Interviewer: A phenylalanine sits in a loop of our target, a bacterial DUF2442 domain-containing protein, near a strand bearing two aspartates. We start from an 80-residue minibinder.

Target: MVKITHLEVLEPFQLHLVFDDGVEKIIDGTQFIGEDSFTKPLADPLYFKQVQIYKNGRGIYWSNDYDICPDNLRYYIHAIETRSLQTTQVA

Starting binder: GPSGESEEELVERLKEVGEEFKEGYEKMKKEIEENPEKLPEEDDEIWDFIFKYAPPNPNMSLQRLFKRLYEKIKKKVEEQ

The two are predicted to dock like this:
């Protein structure tokens, strides 16, 4: 399992993440907003920005116990932008 | 920190989001009850154990709820 080393909320609903393999992603967090008790509160930008990293880097979570594991964020969730420190593509 | 919710209350929260989460919980509970001596003791190993039972869902892992369930089940087995 990859670990998260940095998290910042950009705009009301964007997640800027850095992983321990050197990959950096910006993810559109509106895709997590749903109708259940775990995901419905995310529609409030003041609540959304309260997201935290687990101490061990094993995910991001909100106070109602909604969480997303690092492998989902790294490999399965589509990013607005992805950068790698060790792999530079010609812009 | 320790959860105040019972195992049954945590299960009801899992069922809200789908049967695949309930199935993962049932498999984890069976493994704990049948092989308590094989349970991991180190925190990183506990998380790796829990991850095996959390279903593949790209937008939701609920690993925290699964860890709370793990702790509740393990405590009950240790008290027997």
């Amino acid at each position: 399992m990859v670990k998260i080393t940095h998290l910042e909320v950009l705009e009301p609903f964007q997640l800027h993440l850095v992983f321990d393999d050197g990959v950096e992603k910006i993810i559109d967090g509106t895709q997590f907003i749903g109708e259940d008790s775990f995901t419905k509160p995310l529609a409030d930008p003041l609540y959304f920005k309260q997201v935290q990293i687990y101490k061990n880097g094993r995910g991001i979570y909100w106070s109602n116990d909604y969480d997303i594991c690092p492998d989902n964020l790294r490999y399965y969730i589509h990013a607005i932008e992805t950068r790698s420190l060790q792999t530079t593509q010609v812009a | 920190g320790p959860s105040g919710e019972s195992e049954e209350e945590l299960v009801e929260r899992l069922k809200e989001v789908g049967e695949e989460f309930k199935e993962g919980y049932e498999k984890m509970k069976k493994e704990i009850e049948e092989n308590p001596e094989k349970l991991p003791e180190e925190d990183d190993e506990i998380w790796d154990f829990i991850f095996k039972y959390a279903p593949p869902n790209p937008n939701m892992s609920l690993q925290r709820l699964f860890k709370r369930l793990y702790e509740k089940i393990k405590k009950k087995v240790e008290e027997q």

Designer: That residue is the target's Phe38, and the aspartates are Asp65 and Asp67. Nothing here is measured: every structure and every effect on binding is a prediction. Each design alters the parent, meaning the best binder so far.

Interviewer: Take Arg13 to Gln, Phe51 to Tyr, Leu62 to Phe and Leu65 to Asn. The binder's Arg13 and both leucines touch target Phe38, while Phe51 meets target Met1 and Cys69. Would binding suffer?

Designer: Yes, predicted binding suffers badly, and no reliable complex emerges. Disturbing three neighbours of Phe38 may be too much, but no substitution can be singled out.

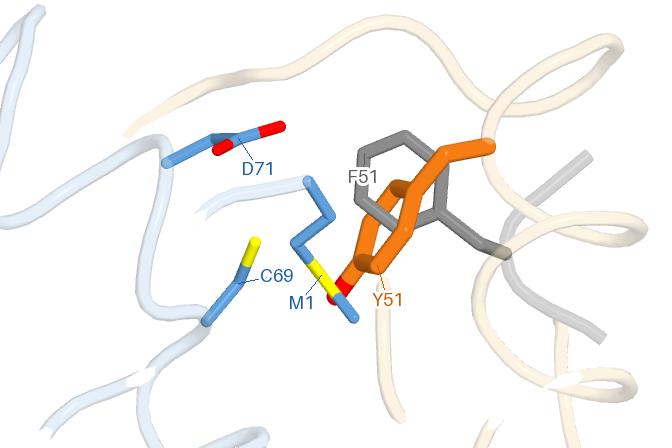
Phe51 to Tyr near target Met1, Cys69 and Asp71, with the old side chain gray, the new one orange and target residues blue. The close-ups each come from a single predicted structure, whose polar contacts are dashed; the text goes by what most predictions agree on, which may be fewer bonds.

Interviewer: Do Phe51 to Leu, Leu62 to His and Leu65 to Tyr, changing three of those same contacts, make the binder stick better?

Designer: No, modelled binding is much worse, with no dependable placement. Perhaps polar rings fit around target Phe38 less well than leucines do.

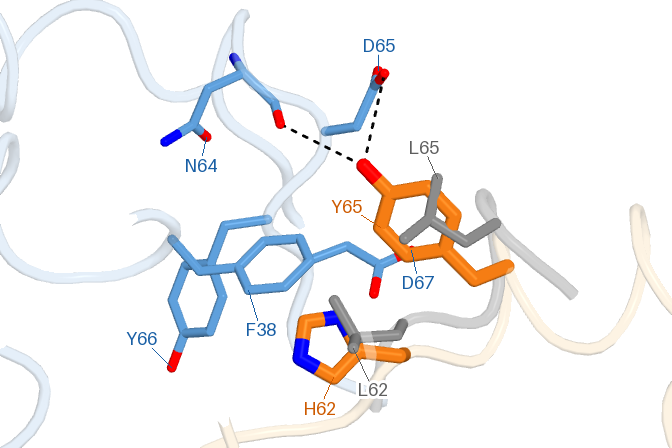
Leu65 to Tyr and Leu62 to His beside target Phe38, Asp65 and Asp67.

Interviewer: Arg64, in the binder's fourth helix, lies against target Tyr54, forms a salt bridge with Asp65 and hydrogen-bonds to Asp67 through its backbone. Does Arg64 to Gln reduce the hold?

Designer: Yes, the predicted hold drops sharply and the docking becomes uncertain. Glutamine is shorter and neutral, so I infer that this acidic patch needs arginine's reach or charge.

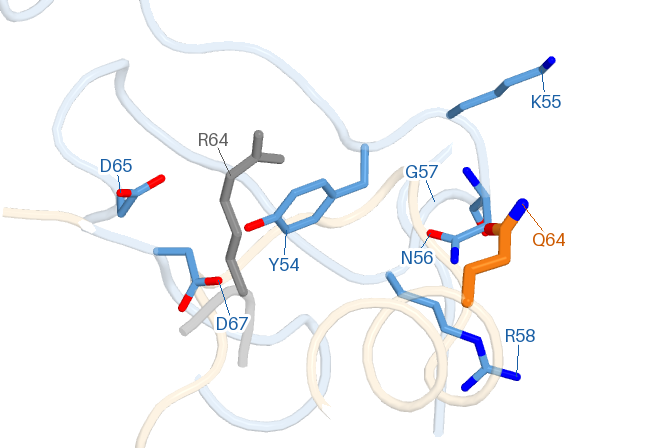
Arg64 to Gln, laid onto the parent's pose, near target Tyr54, Asp65 and Asp67.

Interviewer: Arg13, in the first helix, touches target Phe38, bonds to the Asn64 backbone and pairs with Asp65. Is Arg13 to Ala an improvement?

Designer: No, it is a large computed step backward, without a trustworthy pose. A methyl group presumably can neither cover the ring nor reach the acid.

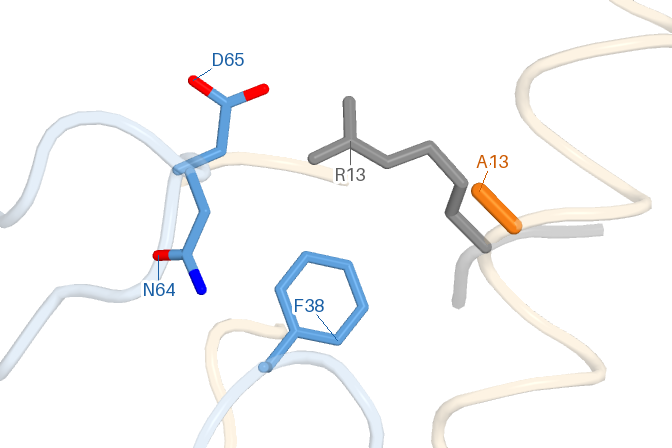
Arg13 to Ala beside target Phe38, Asn64 and Asp65.

Interviewer: The binder's loop residue Leu62 rests on target Phe38, its backbone bonded to Asp67. With Leu62 to Phe alone, would binding suffer?

Designer: Yes, it is predicted to weaken. Phenylalanine keeps both contacts and adds target Tyr66, so the contacts don't explain the loss. The ring may simply be too bulky here.

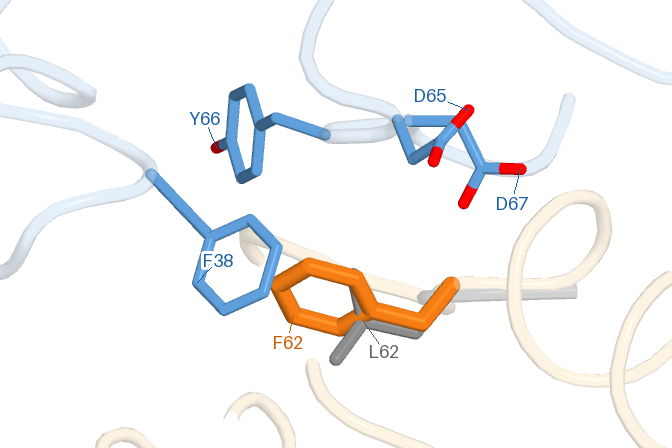
Leu62 to Phe among target Phe38, Tyr66 and Asp67.

Interviewer: Consider Arg13 to Phe, Phe51 to Gly and Asn59 to Ser. Asn59 touches target Phe32 and shares a backbone hydrogen bond with Tyr66. Does the binder stick better?

Designer: No, expected binding is far worse, and the complex is unresolved. Losing Arg13's charge could suffice, judging by the alanine design, though glycine may also loosen the third helix.

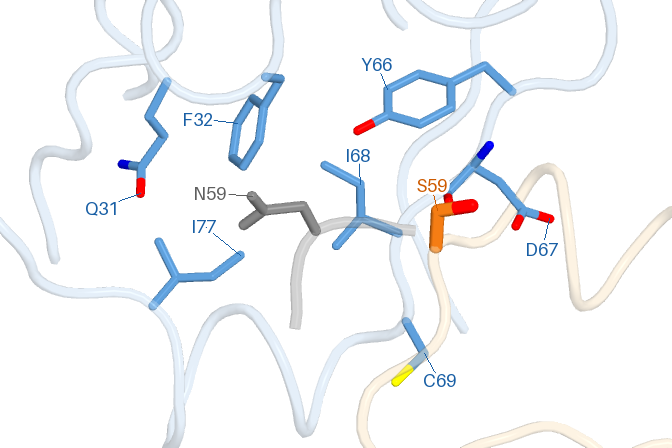
Asn59 to Ser, laid onto the parent's pose, near target Phe32 and Tyr66.

Interviewer: What about Trp47 to Arg, Asn57 to Gln, Gln63 to Glu and Leu65 to Gln? Trp47 and Gln63 contact target Arg58, Asn57 bonds to target Asn72, and Leu65 covers Phe38. Is the hold reduced?

Designer: Yes, greatly, in the prediction, and no convincing pose remains. Repulsion is one possibility, since arginine would face target Arg58 and glutamate would sit near Asp67.

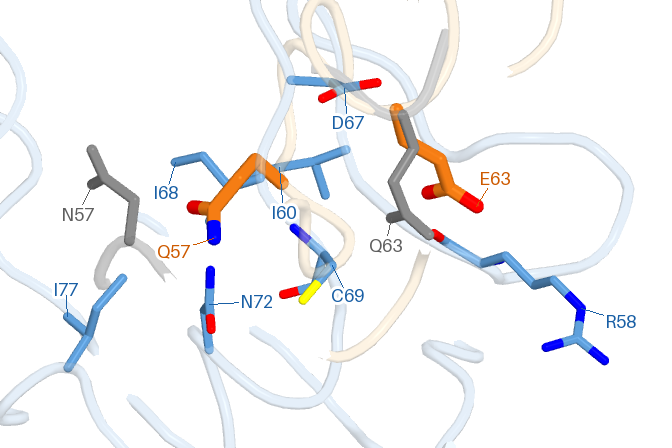
Gln63 to Glu and Asn57 to Gln, laid onto the parent's pose, near target Arg58, Asp67 and Asn72.

Interviewer: Is Arg64 to Glu, at the salt bridge with target Asp65, an improvement?

Designer: No, it is a major predicted setback, with no settled placement. It would put an acid beside two aspartates. Since neutral glutamine also fares badly, losing arginine probably matters even without repulsion.

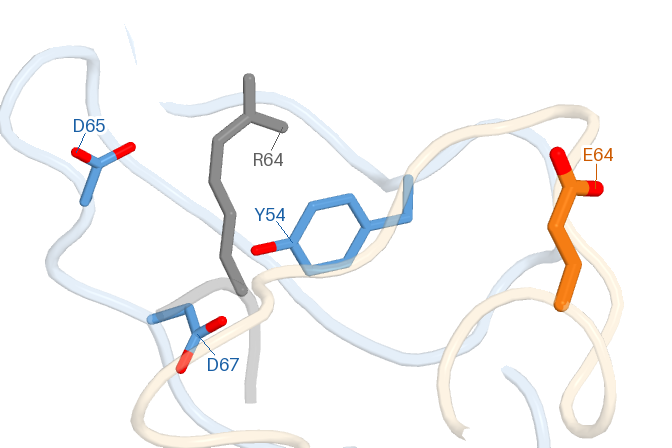
Arg64 to Glu, laid onto the parent's pose, near target Tyr54, Asp65 and Asp67.

Interviewer: Take Met60 to Ile, Leu62 to Ala, Gln63 to Ile and Arg68 to Tyr. Met60 touches target Tyr66, the next two bond to Asp67 through the backbone, and Arg68 pairs with Asp65. Would binding suffer?

Designer: Yes, severely, according to the model, which finds no credible complex. Alanine may leave target Phe38 less covered, and branched isoleucines could distort the backbone, but their effects are inseparable.

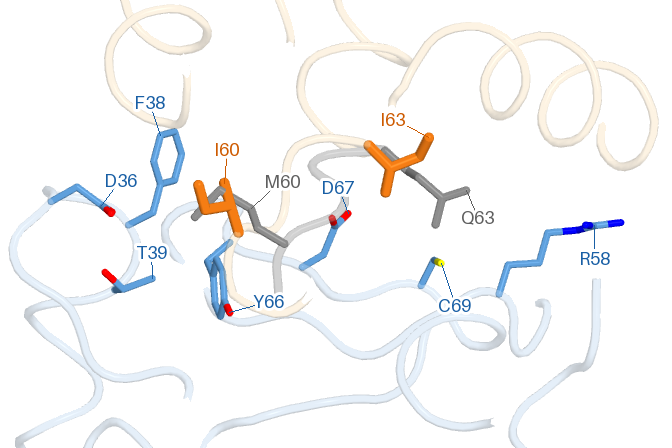
Met60 to Ile and Gln63 to Ile, laid onto the parent's pose, near target Arg58, Tyr66 and Asp67.

Interviewer: Trp47, in the third helix, leans on target Arg58. Does Trp47 to Phe make the binder stick better?

Designer: Yes, predicted binding improves, and this becomes the parent. Phenylalanine still meets Arg58, while the binder's Glu16 now nestles against target Asp36 and Ser37, and Gln63 against Asp67. The smaller ring may let the whole binder seat more closely.

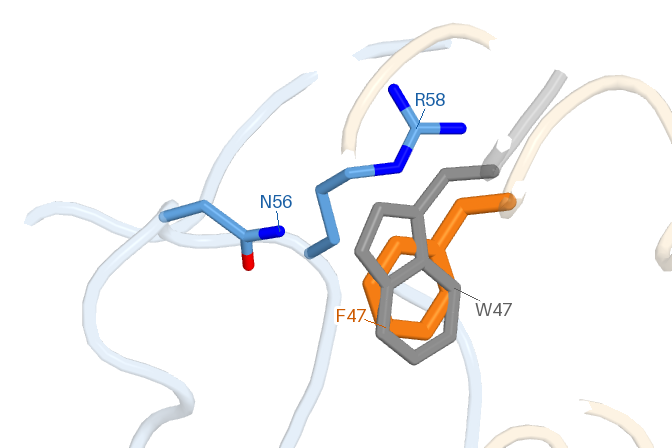
Trp47 to Phe beside target Asn56 and Arg58.

Interviewer: Consider Glu5 to Tyr, Arg13 to Lys and Met60 to Tyr. Glu5 sits near the like-charged target Asp65, Arg13 pairs with that aspartate, and Met60 touches Tyr66. Is the hold reduced?

Designer: Yes, the computed hold weakens. Tyr5 makes no lasting contact, and Lys13 keeps only target Phe38. Tyr60 hydrogen-bonds to target Asp36 and touches Thr39 and Tyr66. Arg13's lost polar bonds might outweigh that gain, but nothing isolates them.

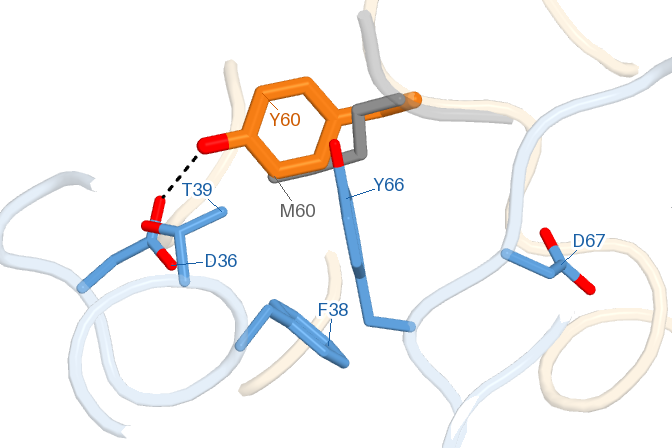
Met60 to Tyr among target Asp36, Thr39 and Tyr66.

Interviewer: Are Asp48 to Ser, Met60 to Phe and Arg68 to Ser an improvement? Asp48 pairs with target Arg58, Met60 meets Tyr66, and Arg68 pairs with Asp65.

Designer: No, they are a big step backward in the model. Phe60 spreads across target Asp36, Phe38, Thr39 and Tyr66, but neither serine makes steady contact, and Phe51 leaves target Cys69. Extra packing apparently cannot offset those combined losses.

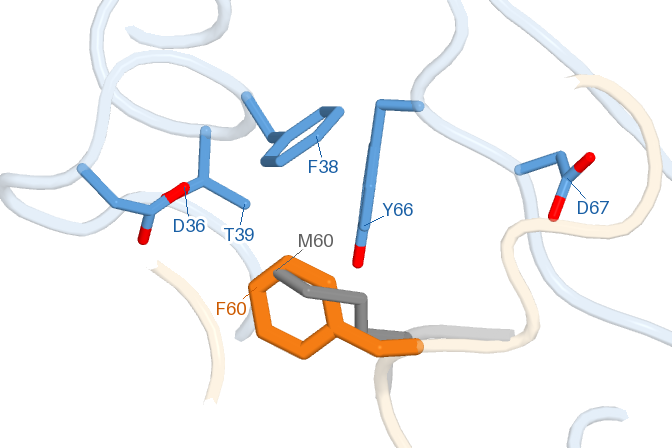
Met60 to Phe among target Asp36, Phe38, Thr39 and Tyr66.

Interviewer: With Asn59 to Phe, at the loop position touching target Phe32 and Tyr66, would binding suffer?

Designer: No, it is expected to hold steady, so the parent stays. The ring keeps those contacts and reaches target Ile77, while the binder's Pro58 meets Tyr76. There seems to be room for an aromatic, without clear benefit from this one.

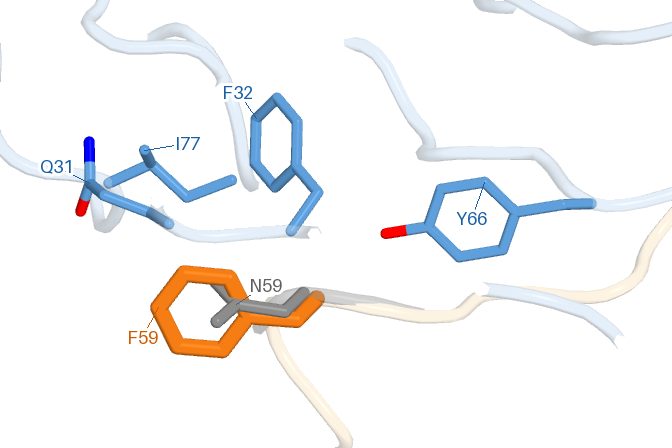
Asn59 to Phe among target Phe32, Tyr66 and Ile77.

Interviewer: Take Arg13 to Lys, Phe51 to Glu, Asn59 to Tyr and Arg68 to Trp. Both arginines pair with target Asp65, Phe51 touches Met1 and Cys69, and Asn59 touches Phe32. Does the binder stick better?

Designer: Yes, modelled binding improves, and all four carry forward. Glu51 forms a salt bridge with target Arg58, despite lying near the acidic Asp71. Tyr59 meets target Gln31, Phe32 and Ile77, Lys13 rests on Phe38, and Trp68 on Asp65. The binder's Asp43 and Asp44 also bond to target Asn56 and Arg58. These gains may outweigh the two lost salt bridges, though no single substitution earns the credit.

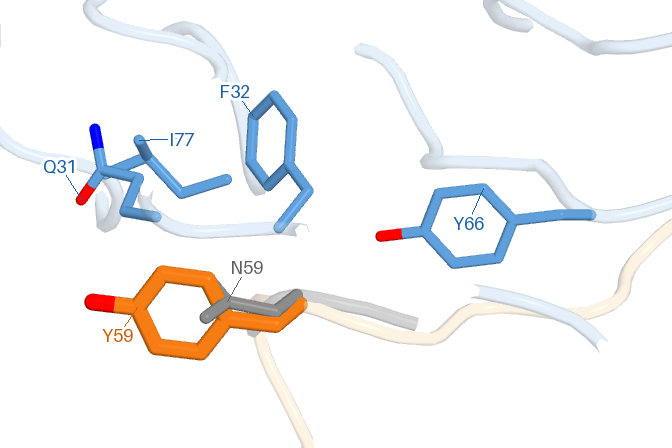
Asn59 to Tyr among target Gln31, Phe32 and Ile77.

Interviewer: What about Glu5 to Asp, Val17 to Arg, Pro58 to Ala and Leu62 to Lys? Glu5 is near target Asp65, Pro58 contacts Asn72, and Val17 and Leu62 touch Phe38. Is the hold reduced?

Designer: Yes, the predicted hold falls steeply, leaving the pose in doubt. Crowding charges into the greasy contacts around target Phe38 is a plausible cause, and removing proline may slacken the loop.

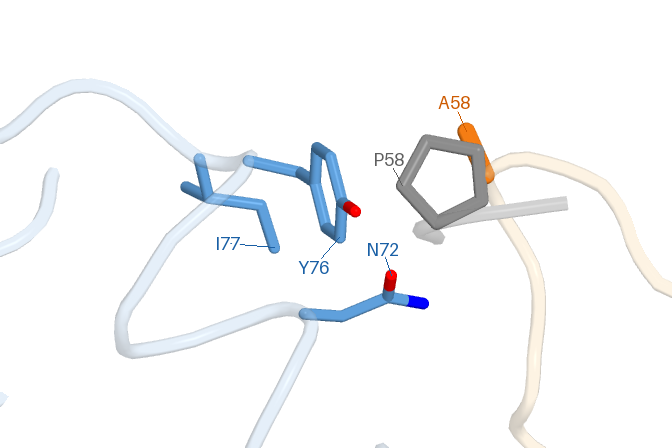
Pro58 to Ala near target Asn72, Tyr76 and Ile77.

Interviewer: Are Met60 to Tyr, Gln63 to His and Trp68 to Arg an improvement? Met60 now touches target Phe38 and Tyr66, Gln63 contacts Arg58, Asp67 and Cys69, and Trp68 lies on Asp65.

Designer: Yes, a computed improvement, and the new parent. Tyr60 hydrogen-bonds to target Asp36 and packs against Thr39 and Tyr66. His63 gives up the Arg58 bond but keeps Cys69 and the backbone bond to Asp67, and Arg68 restores its salt bridge with Asp65. The added polar bonds probably help, although Tyr60 also appears in a weaker design, so context matters.

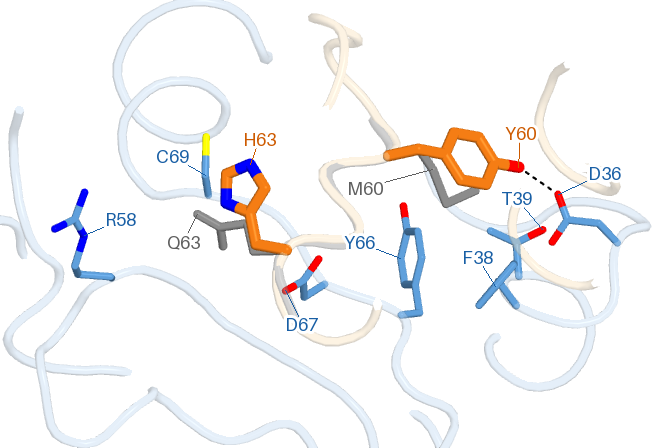
Met60 to Tyr and Gln63 to His near target Asp36, Tyr66, Asp67 and Cys69.

Interviewer: Consider Asp43 to Phe, Arg64 to Gln and Leu65 to Phe. Asp43 bonds to target Asn56, Arg64 contacts Tyr61, Asp65 and Asp67, and Leu65 touches Phe38 and Asp65. Would binding suffer?

Designer: Yes, predicted binding suffers heavily, with no reliable docking. Losing Arg64 may be enough, as it is in the starting binder.

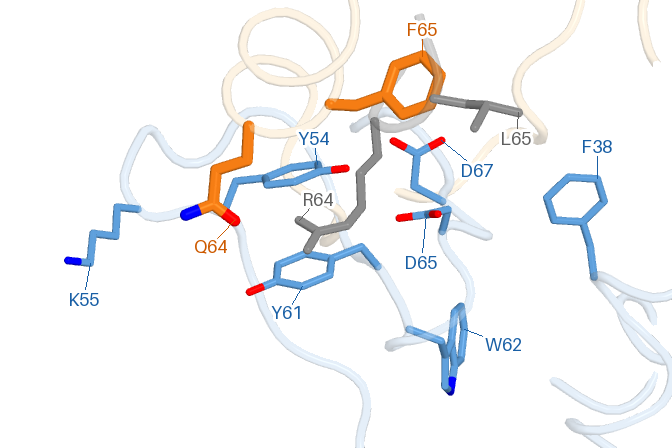
Arg64 to Gln and Leu65 to Phe, laid onto the parent's pose, near target Phe38, Tyr61 and Asp65.

Interviewer: Which design comes out best overall?

Designer: The one carrying Arg13 to Lys, Trp47 to Phe, Phe51 to Glu, Asn59 to Tyr, Met60 to Tyr and Gln63 to His. It is predicted to bind far better than the start, with a confidently modelled interface.

Its sequence: GPSGESEEELVEKLKEVGEEFKEGYEKMKKEIEENPEKLPEEDDEIFDFIEKYAPPNPYYSLHRLFKRLYEKIKKKVEEQ

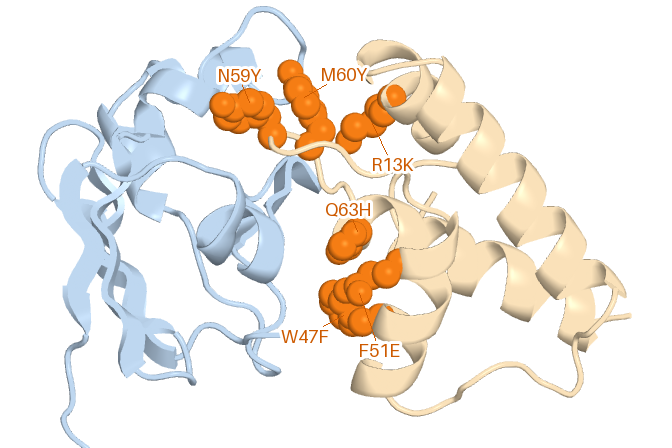
The whole final complex, target pale blue and binder pale orange, with side chains that differ from the start as orange spheres.

Interviewer: What does this target want from a binder?

Designer: The predictions favor positive charge around target Asp65: arginine at binder position 64 above all, supported by Arg68 and a long basic residue at 13, where lysine also pairs with Asp65 in the best design. They favor modest hydrophobic side chains on target Phe38, namely Val17, Leu62 and Leu65, and a backbone from 61 to 64 that hydrogen-bonds to Asp67.

Target Arg58 suits phenylalanine at binder position 47, flanked by acids at 44, 48 and 51. Tyrosines at 59 and 60 extend the interface toward target Phe32 and Asp36, though their support comes from combined substitutions.

Avoid neutralizing or reversing Arg64, trimming position 13 to alanine, or enlarging Leu62 to phenylalanine. Be wary of replacing the hydrophobic residues around target Phe38 with polar ones, or dropping the salt bridges at 48 and 68 together.